# Mutational analysis of a minibinder against a GYD domain-containing protein

The target is a GYD domain-containing protein from Alphaproteobacteria, modelled with this sequence: MPKYIIHGKTSSDFAAAMLNKPQDRYEMLLPFFEKFGIDVSEFVFTSGIDFNFVSVLQAPDDASVDAMVNIVYSTGNFSNISYARAYDSKEYKSVFELGHDKMSAYVSSMQVAGID

The starting design is a 91-residue minibinder: SPGLSVAEQVAEAFAEIAAIVRAGEDDALERALAVLDPLLDRTEDDPDVYGPLLRQSDKLALMGSPVASRVIDRAEQVIRDYIARRRRERQ

Co-folded model of the target and the binder:
Amino acid sequence: MPKYIIHGKTSSDFAAAMLNKPQDRYEMLLPFFEKFGIDVSEFVFTSGIDFNFVSVLQAPDDASVDAMVNIVYSTGNFSNISYARAYDSKEYKSVFELGHDKMSAYVSSMQVAGID
Amino acid sequence: SPGLSVAEQVAEAFAEIAAIVRAGEDDALERALAVLDPLLDRTEDDPDVYGPLLRQSDKLALMGSPVASRVIDRAEQVIRDYIARRRRERQ
């Protein structure tokens, strides 16, 4: 099942709500993840300026993640949120192999230029 | 109320609860729970209730009221009870 990294910045309203009524937000979202068939391996808050939330999850497809992100964004709890397709190191070797197989075309064009 | 979705029923109840909290009467908590508890009795077994409860609880928390916090505790228990049931079913 494809892996994704989610990152975002929680809104000032979310911060106010959580400071007024603290909760474990991951625990409260478990029914939501179950409904979407999403398996979460990391759900963390950070002290970043540009973003303060990171999650790593697996989902059936890109559309499932987009739907989840749109719903989460619609709540007003994030000032921004986005995701990227993620690969573990073994999977990413295959991505490098694709590039390796194609790099000779690029290298050959540099050699044709005949730079001394 | 008949003909309202679960999300609409939750939103309607929390609008009333917010008004009770805003009014700030001495019996605000008792009055707020008198709105909340019948809603929870009608809807807590409906799996579509958890998103609306969380969303409306977040909005209510913005008031910064201790009464609002106590109401939210009650609503959160529904979600915790669901999680506990799901864990037992997976054994």

The site is largely helical, with a loop carrying target Lys21 and Gln23. Binder helices 3 and 4 cover nonpolar target residues, including Ala17, Met28, Leu29 and Pro31, and form salt bridges with target Lys21, Arg25, Glu34 and Lys35. However plausible, the structures and binding effects described here are computed, not measured.

Each variant mutates the running best, initially the starting design, and is compared with it. Mutations are carried forward only where stated.

## 1. Ile72→Val

Binder Ile72, in helix 4, rests against target Lys21. With valine here, predicted binding is far weaker. No reliable complex emerges, suggesting that isoleucine's extra carbon is needed to reach the nonpolar stem of the lysine.

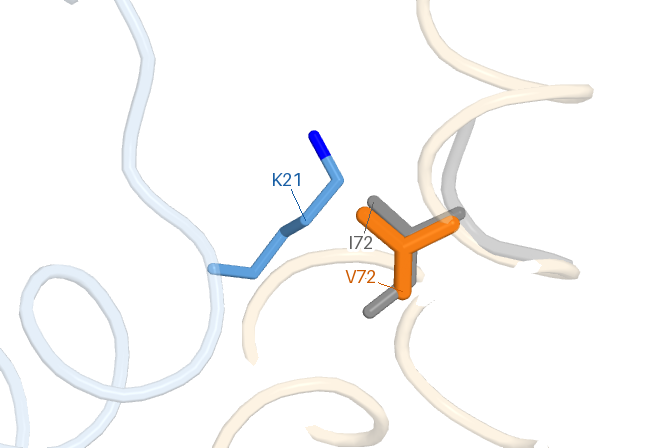
Ile72→Val near target Lys21, overlaid on the earlier pose, with the old side chain gray, the new one orange and the target blue. Dashes in these pictures mark polar contacts in a single prediction; the description keeps to bonds found in a majority of the models.

## 2. Val78→Ala

Binder Val78, also in helix 4, has no persistent target contact. The alanine variant is predicted to bind better and becomes the running best. Ala78 stays clear of the target too, but binder Ser69 now meets target Lys21, and binder Arg80 forms a salt bridge with target Glu27. Binder Tyr82 loses its hydrogen bond to target Glu34, and binder Ile83 leaves target Glu27. The benefit may come indirectly, through the seating of the helix.

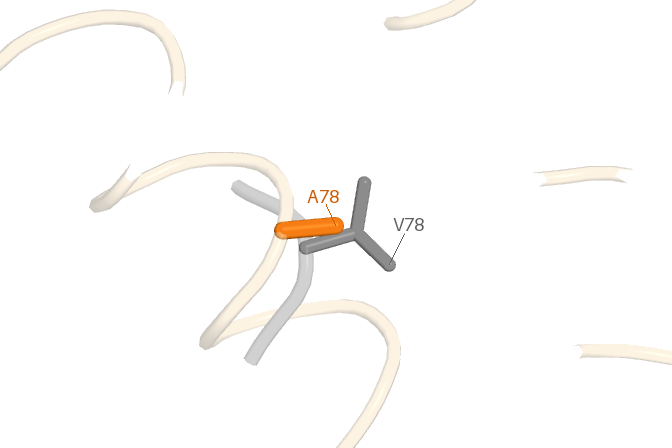
Val78→Ala, with no target residue near enough to show.

## 3. Leu54→His

In helix 3, binder Leu54 nestles among target Arg25, Met28 and Leu29. Histidine is predicted to impair binding severely. The binding mode becomes uncertain, probably because a polar ring is a poor match for this largely hydrophobic patch.

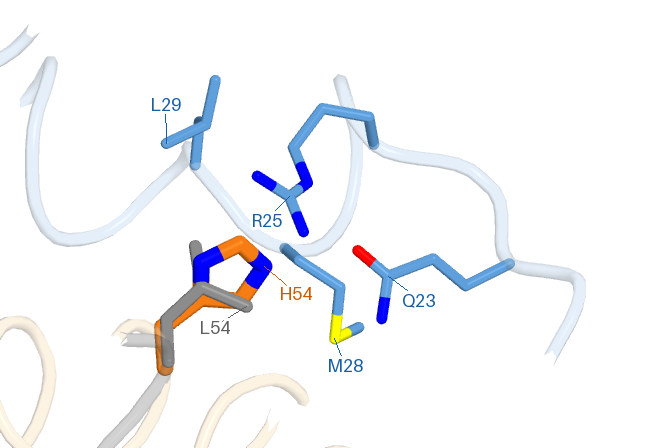
Leu54→His overlaid on the earlier pose, beside target Gln23, Arg25, Met28 and Leu29.

## 4. Pro47→Gln

Binder Pro47, in helix 3, only grazes target Lys35. The glutamine variant is inferior by the score. Gln47 makes no lasting target contact, so the interface offers little explanation; proline's rigidity may help shape the helix.

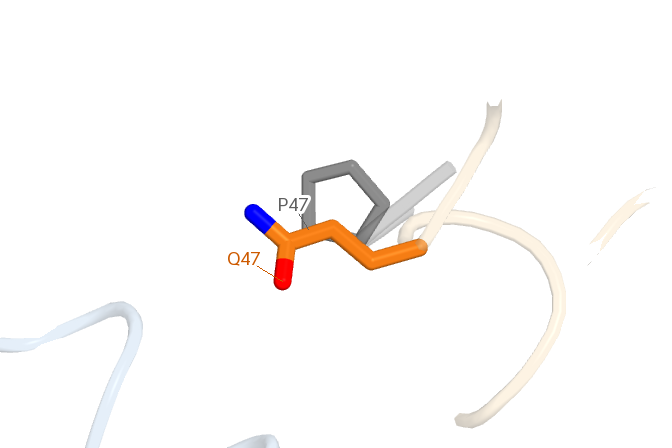
Pro47→Gln, with no target residue in range.

## 5. Ile79→Leu

Binder Ile79 lies against target Met28 and Pro31 from helix 4. The leucine variant is expected to be a much weaker binder. It cannot be placed reliably, and since the two side chains are isomers, shape probably matters beyond hydrophobicity.

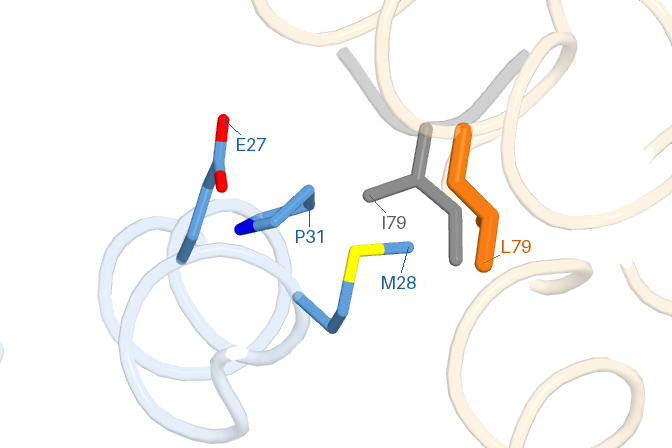
Ile79→Leu beside target Glu27, Met28 and Pro31.

## 6. Tyr50→Asn

Binder Tyr50, in helix 3, leans on target Pro31. Asparagine makes predicted binding far weaker and leaves the complex poorly defined. Aromatic rings pack well against proline, and a short amide presumably cannot supply the same surface.

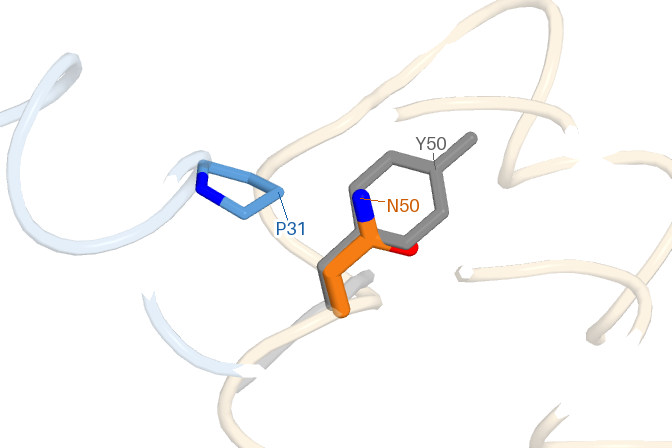
Tyr50→Asn next to target Pro31.

## 7. Ile79→Met

Methionine replaces binder Ile79, which contacts target Met28 and Pro31. This variant is predicted to bind worse. Met79 keeps target Met28 but loses Pro31. Binder Tyr50 gains packing against target Met28 and a hydrogen bond to its backbone, while binder Leu54 loses target Met28 and Leu29, and binder Ser69 loses target Lys21. The flexible chain appears to shift packing unfavorably across both helices.

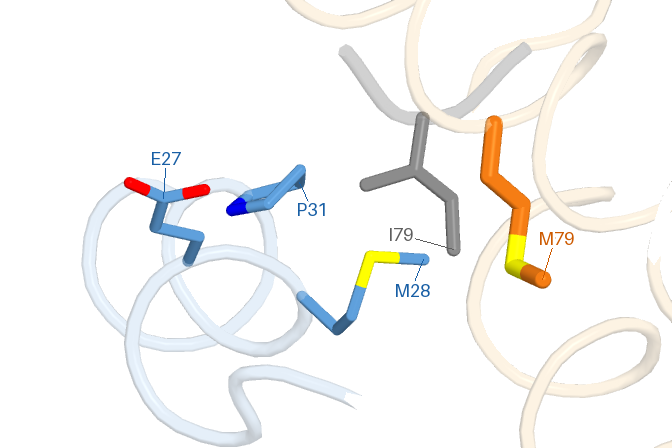
Ile79→Met with target Glu27, Met28 and Pro31.

## 8. Asp58→His

Binder Asp58, in helix 3, forms a salt bridge with target Arg25 and a hydrogen bond with target Asn77. By the score, histidine is far inferior. No dependable arrangement results, plausibly because the bulkier, mostly neutral ring cannot replace the charge pairing.

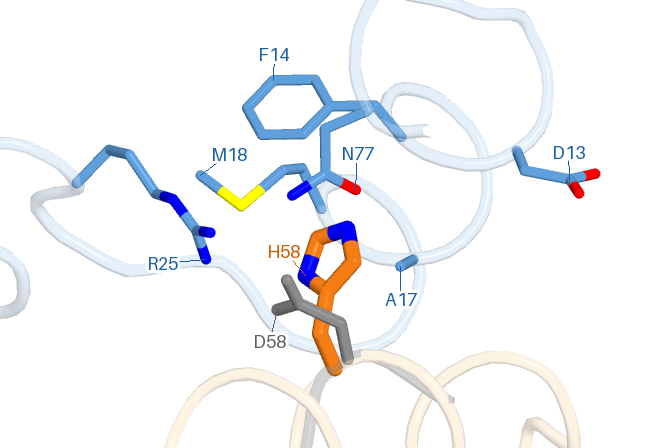
Asp58→His among target residues including Ala17, Met18, Arg25 and Asn77.

## 9. Asp73→Val and Arg87→Thr

In helix 4, binder Asp73 pairs with the charge of target Lys21, while binder Arg87 brushes target Leu30. Together, the mutations are predicted to impair binding greatly, and the binder's placement becomes uncertain. Removal of the salt bridge is a likely cause, although neither mutation is tested alone.

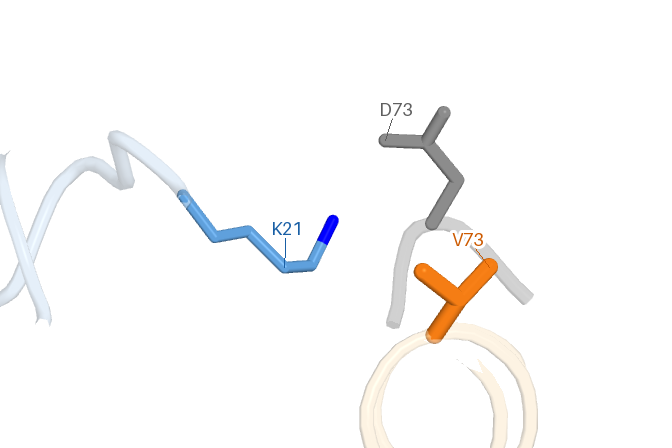
Asp73→Val beside target Lys21.

## 10. Leu54→Gly

Glycine replaces binder Leu54, the neighbor of target Arg25, Met28 and Leu29. Predicted binding is much weaker, with no well-defined complex. Deleting the side chain probably leaves a gap at the interface and may also loosen helix 3.

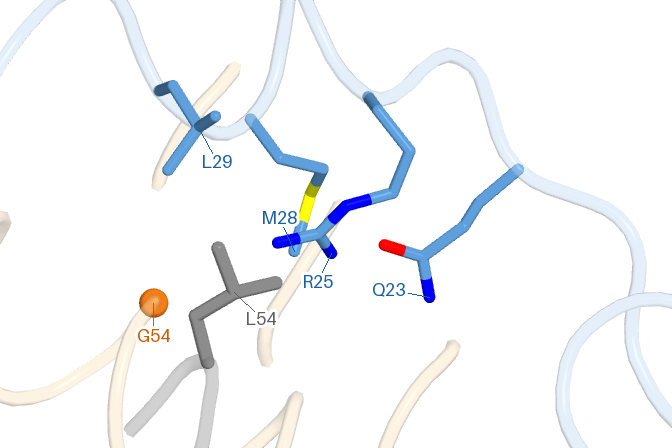
Leu54→Gly facing target Gln23, Arg25, Met28 and Leu29.

## 11. Ile79→Trp

Binder Ile79, seated on target Met28 and Pro31, becomes tryptophan. The result is expected to be a far weaker binder. Its position on the target is unresolved, and the indole may simply be too large. Alongside leucine and methionine, this suggests a specific fit for isoleucine's β-branched shape.

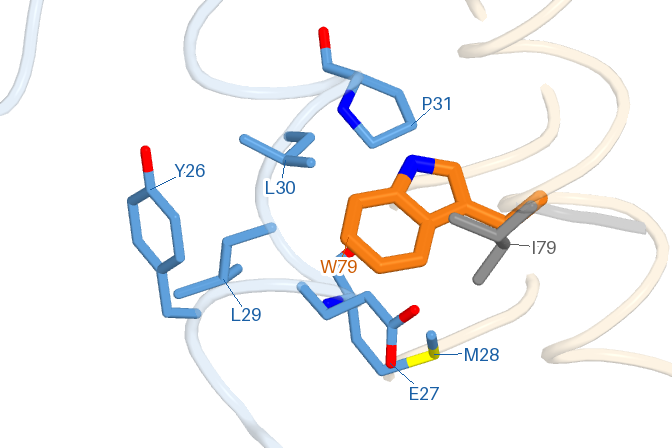
Ile79→Trp overlaid on the earlier pose, near target Tyr26 through Pro31.

## 12. Val10→Ala and Arg55→Phe

Binder Val10, in helix 1, has no stable target contact, and binder Arg55, in helix 3, only skims target Ile71 and Thr75. The pair is predicted to improve binding, and both mutations join Ala78 in the running best. Phe55 packs against target Leu29, Phe32 and Thr75, while Ala10 remains off the interface. Binder Tyr82 regains its hydrogen bond to target Glu34, and binder Arg80 disengages from target Glu27. Covering a hydrophobic patch with an aromatic ring could explain the gain, but the two mutations' contributions cannot be separated.

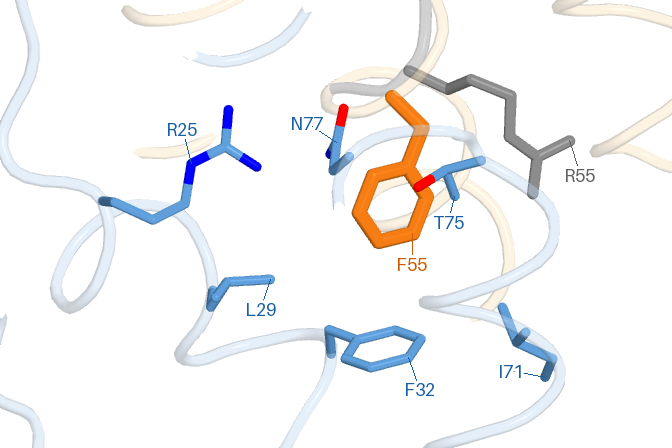
Arg55→Phe among target residues including Leu29, Phe32, Ile71 and Thr75.

## 13. Ile72→Arg

Arginine takes the place of binder Ile72 alongside target Lys21. The variant is predicted to bind far worse and has no reliable binding mode. Charge repulsion may contribute; taken with valine, the result suggests that this position needs a nonpolar side chain of sufficient reach.

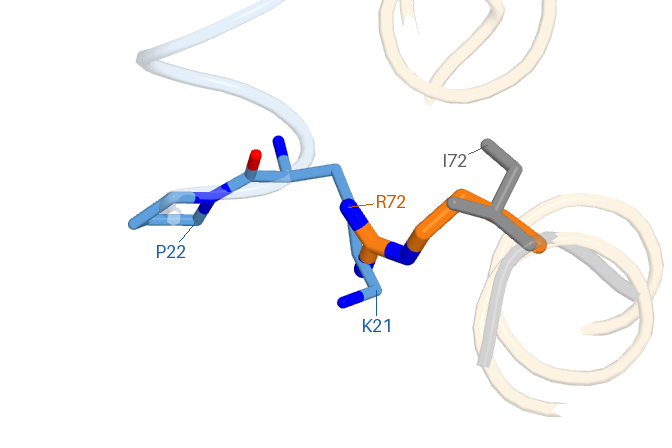
Ile72→Arg overlaid on the earlier pose, beside target Lys21 and Pro22.

## 14. Leu54→Lys

Binder Leu54, in contact with target Arg25, Met28 and Leu29, becomes lysine. This variant is far inferior by the score, and its contacts cannot be assigned with confidence. A positive charge near target Arg25 is probably unfavorable, and lysine, like histidine and glycine, presumably fails to reproduce leucine's hydrophobic fit.

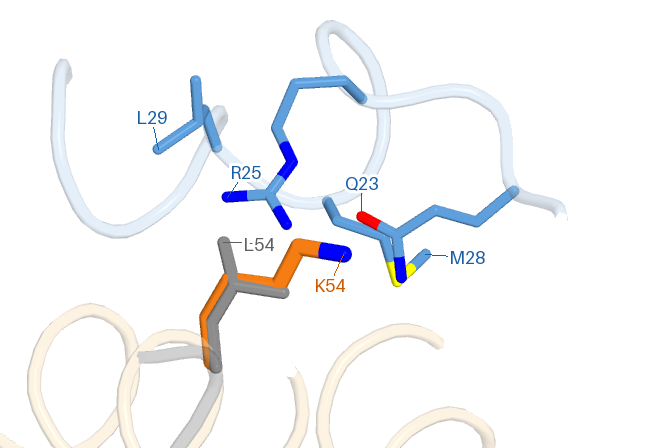
Leu54→Lys overlaid on the earlier pose, with target Gln23, Arg25, Met28 and Leu29.

## 15. Leu62→Pro

From helix 3, binder Leu62 covers target Asp13, Ala16 and Ala17. With proline, predicted binding is much weaker. Pro62 retains only target Ala17, although binder Asp48 gains packing against target Lys35. Reduced coverage and strain on the helix are both plausible causes.

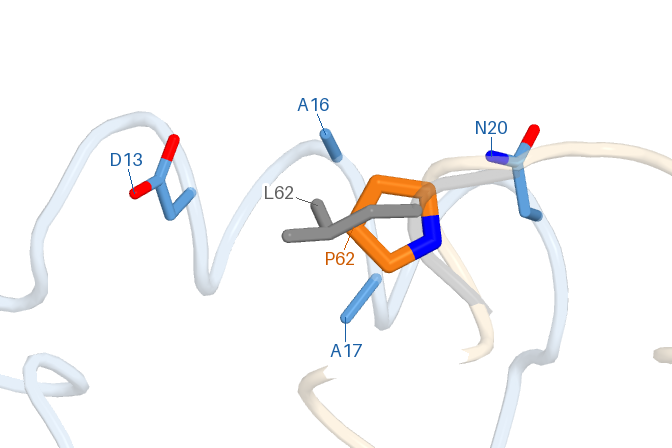
Leu62→Pro near target Asp13, Ala16, Ala17 and Asn20.

## 16. Arg86→Gln

Binder Arg86, in helix 4, makes a salt bridge with target Glu34. Glutamine leaves predicted binding about the same, and the running best keeps arginine. Gln86 hardly reaches the glutamate, so this peripheral salt bridge seems to contribute little.

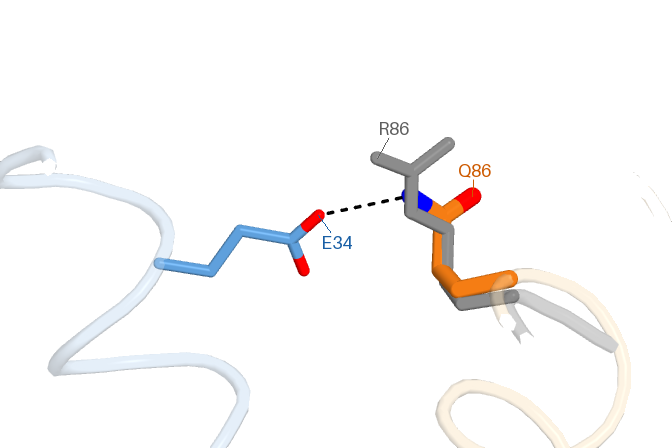
Arg86→Gln beside target Glu34.

## 17. Asp58→Asn and Lys59→Pro

Binder Asp58 engages target Arg25 and Asn77, while binder Lys59 lightly touches target Thr75. The double mutant is expected to be a much weaker binder. Asn58 hydrogen-bonds to both former partners and meets target Ala17, but the salt bridge is gone. Pro59 has no sustained target contact, and binder Asp48 adds packing against target Lys35. The lost charge, a proline within helix 3, or both may be responsible.

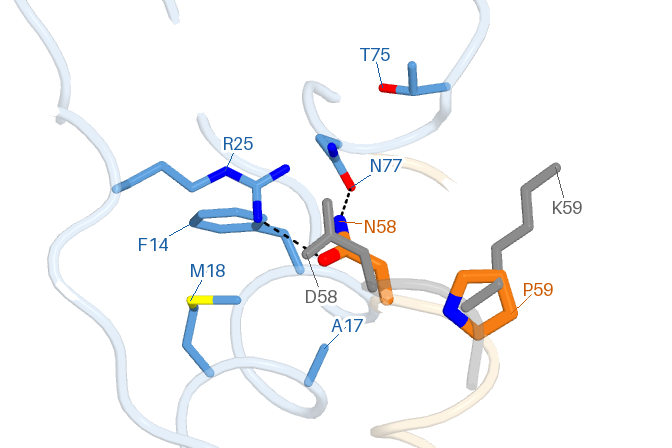
Asp58→Asn and Lys59→Pro near target residues including Ala17, Arg25, Thr75 and Asn77.

## 18. Ile83→Thr

In the running best, binder Ile83 of helix 4 contacts target Glu27, Leu30 and Pro31. Threonine is superior by the score and is carried forward. Thr83 touches only target Leu30; binder Arg80 regains packing against target Glu27, and binder Tyr82 loses its hydrogen bond to target Glu34. These contacts do not clearly explain the improvement.

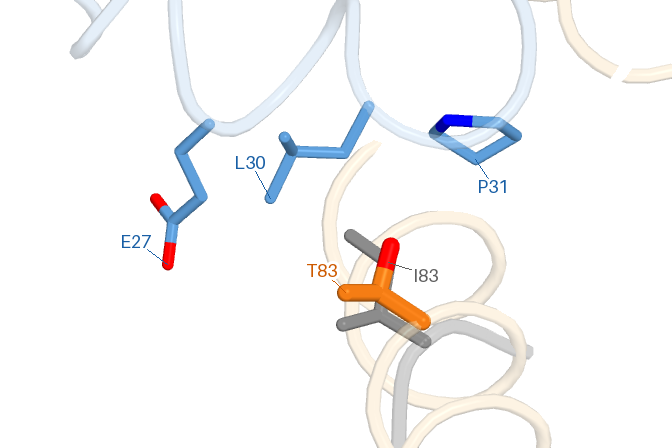
Ile83→Thr with target Glu27, Leu30 and Pro31.

## 19. Ser69→Asp and Glu76→Thr

In helix 4, binder Ser69 touches target Lys21. Binder Glu76 forms a salt bridge with that lysine, hydrogen-bonds to target Gln23 and lies against target Met28. The combined mutations are predicted to impair binding. Asp69 keeps the lysine contact and adds a hydrogen bond to target Asn20, whereas Thr76 retains only target Met28. Binder Ala61 gains contact with target Lys21, and binder Arg80 loses target Glu27. Losing the glutamate's polar interactions may outweigh the gains, though neither mutation is isolated.

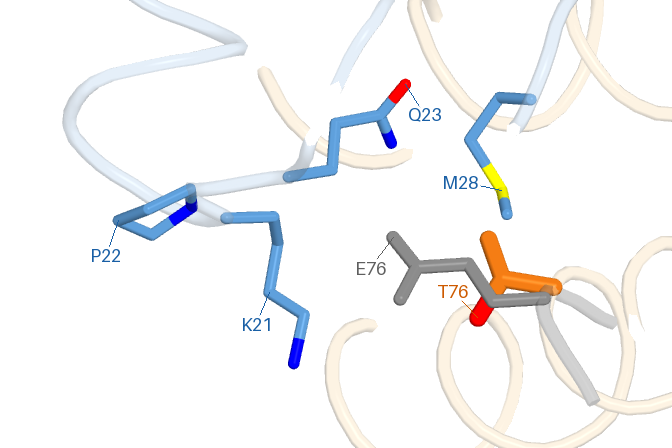
Glu76→Thr beside target Lys21, Pro22, Gln23 and Met28.

## The final design and the target's preferences

The overall best design carries Val10→Ala, Arg55→Phe, Val78→Ala and Ile83→Thr. It is predicted to bind far better than the starting design, with a confidently modelled interface.

Final sequence: SPGLSVAEQAAEAFAEIAAIVRAGEDDALERALAVLDPLLDRTEDDPDVYGPLLFQSDKLALMGSPVASRVIDRAEQAIRDYTARRRRERQ

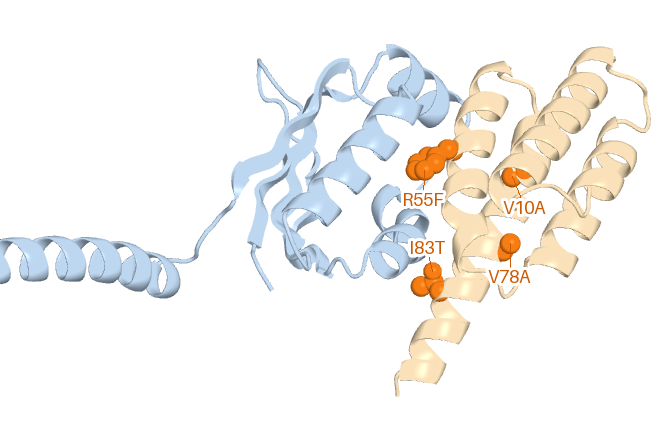
The final complex, with the target pale blue, the binder pale orange and side chains that differ from the start as orange spheres.

The predictions favor closely fitted hydrophobic side chains on binder helices 3 and 4. Binder Tyr50, Leu54 and Ile79 cover the surface around target Met28, Leu29 and Pro31, while binder Leu62 covers target Ala16 and Ala17, and binder Ile72 supports target Lys21. Binder Phe55 extends this packing to target Phe32, although its apparent benefit is seen only together with binder Ala10.

Acidic side chains are favored opposite the target's basic residues: binder Asp58 for target Arg25, and binder Asp73 and Glu76 for target Lys21, the latter two on the evidence of double mutants. There is more latitude elsewhere in helix 4, where the smaller Ala78 and Thr83 are preferred and position 86 tolerates glutamine.

The predictions argue against polar residues or glycine at binder position 54, a small amide at 50, loss of the charge at 58, and probably new prolines in helix 3. Even conservative replacements of binder Ile72 and Ile79 are disfavored, suggesting that this target selects for side-chain shape as well as chemical character.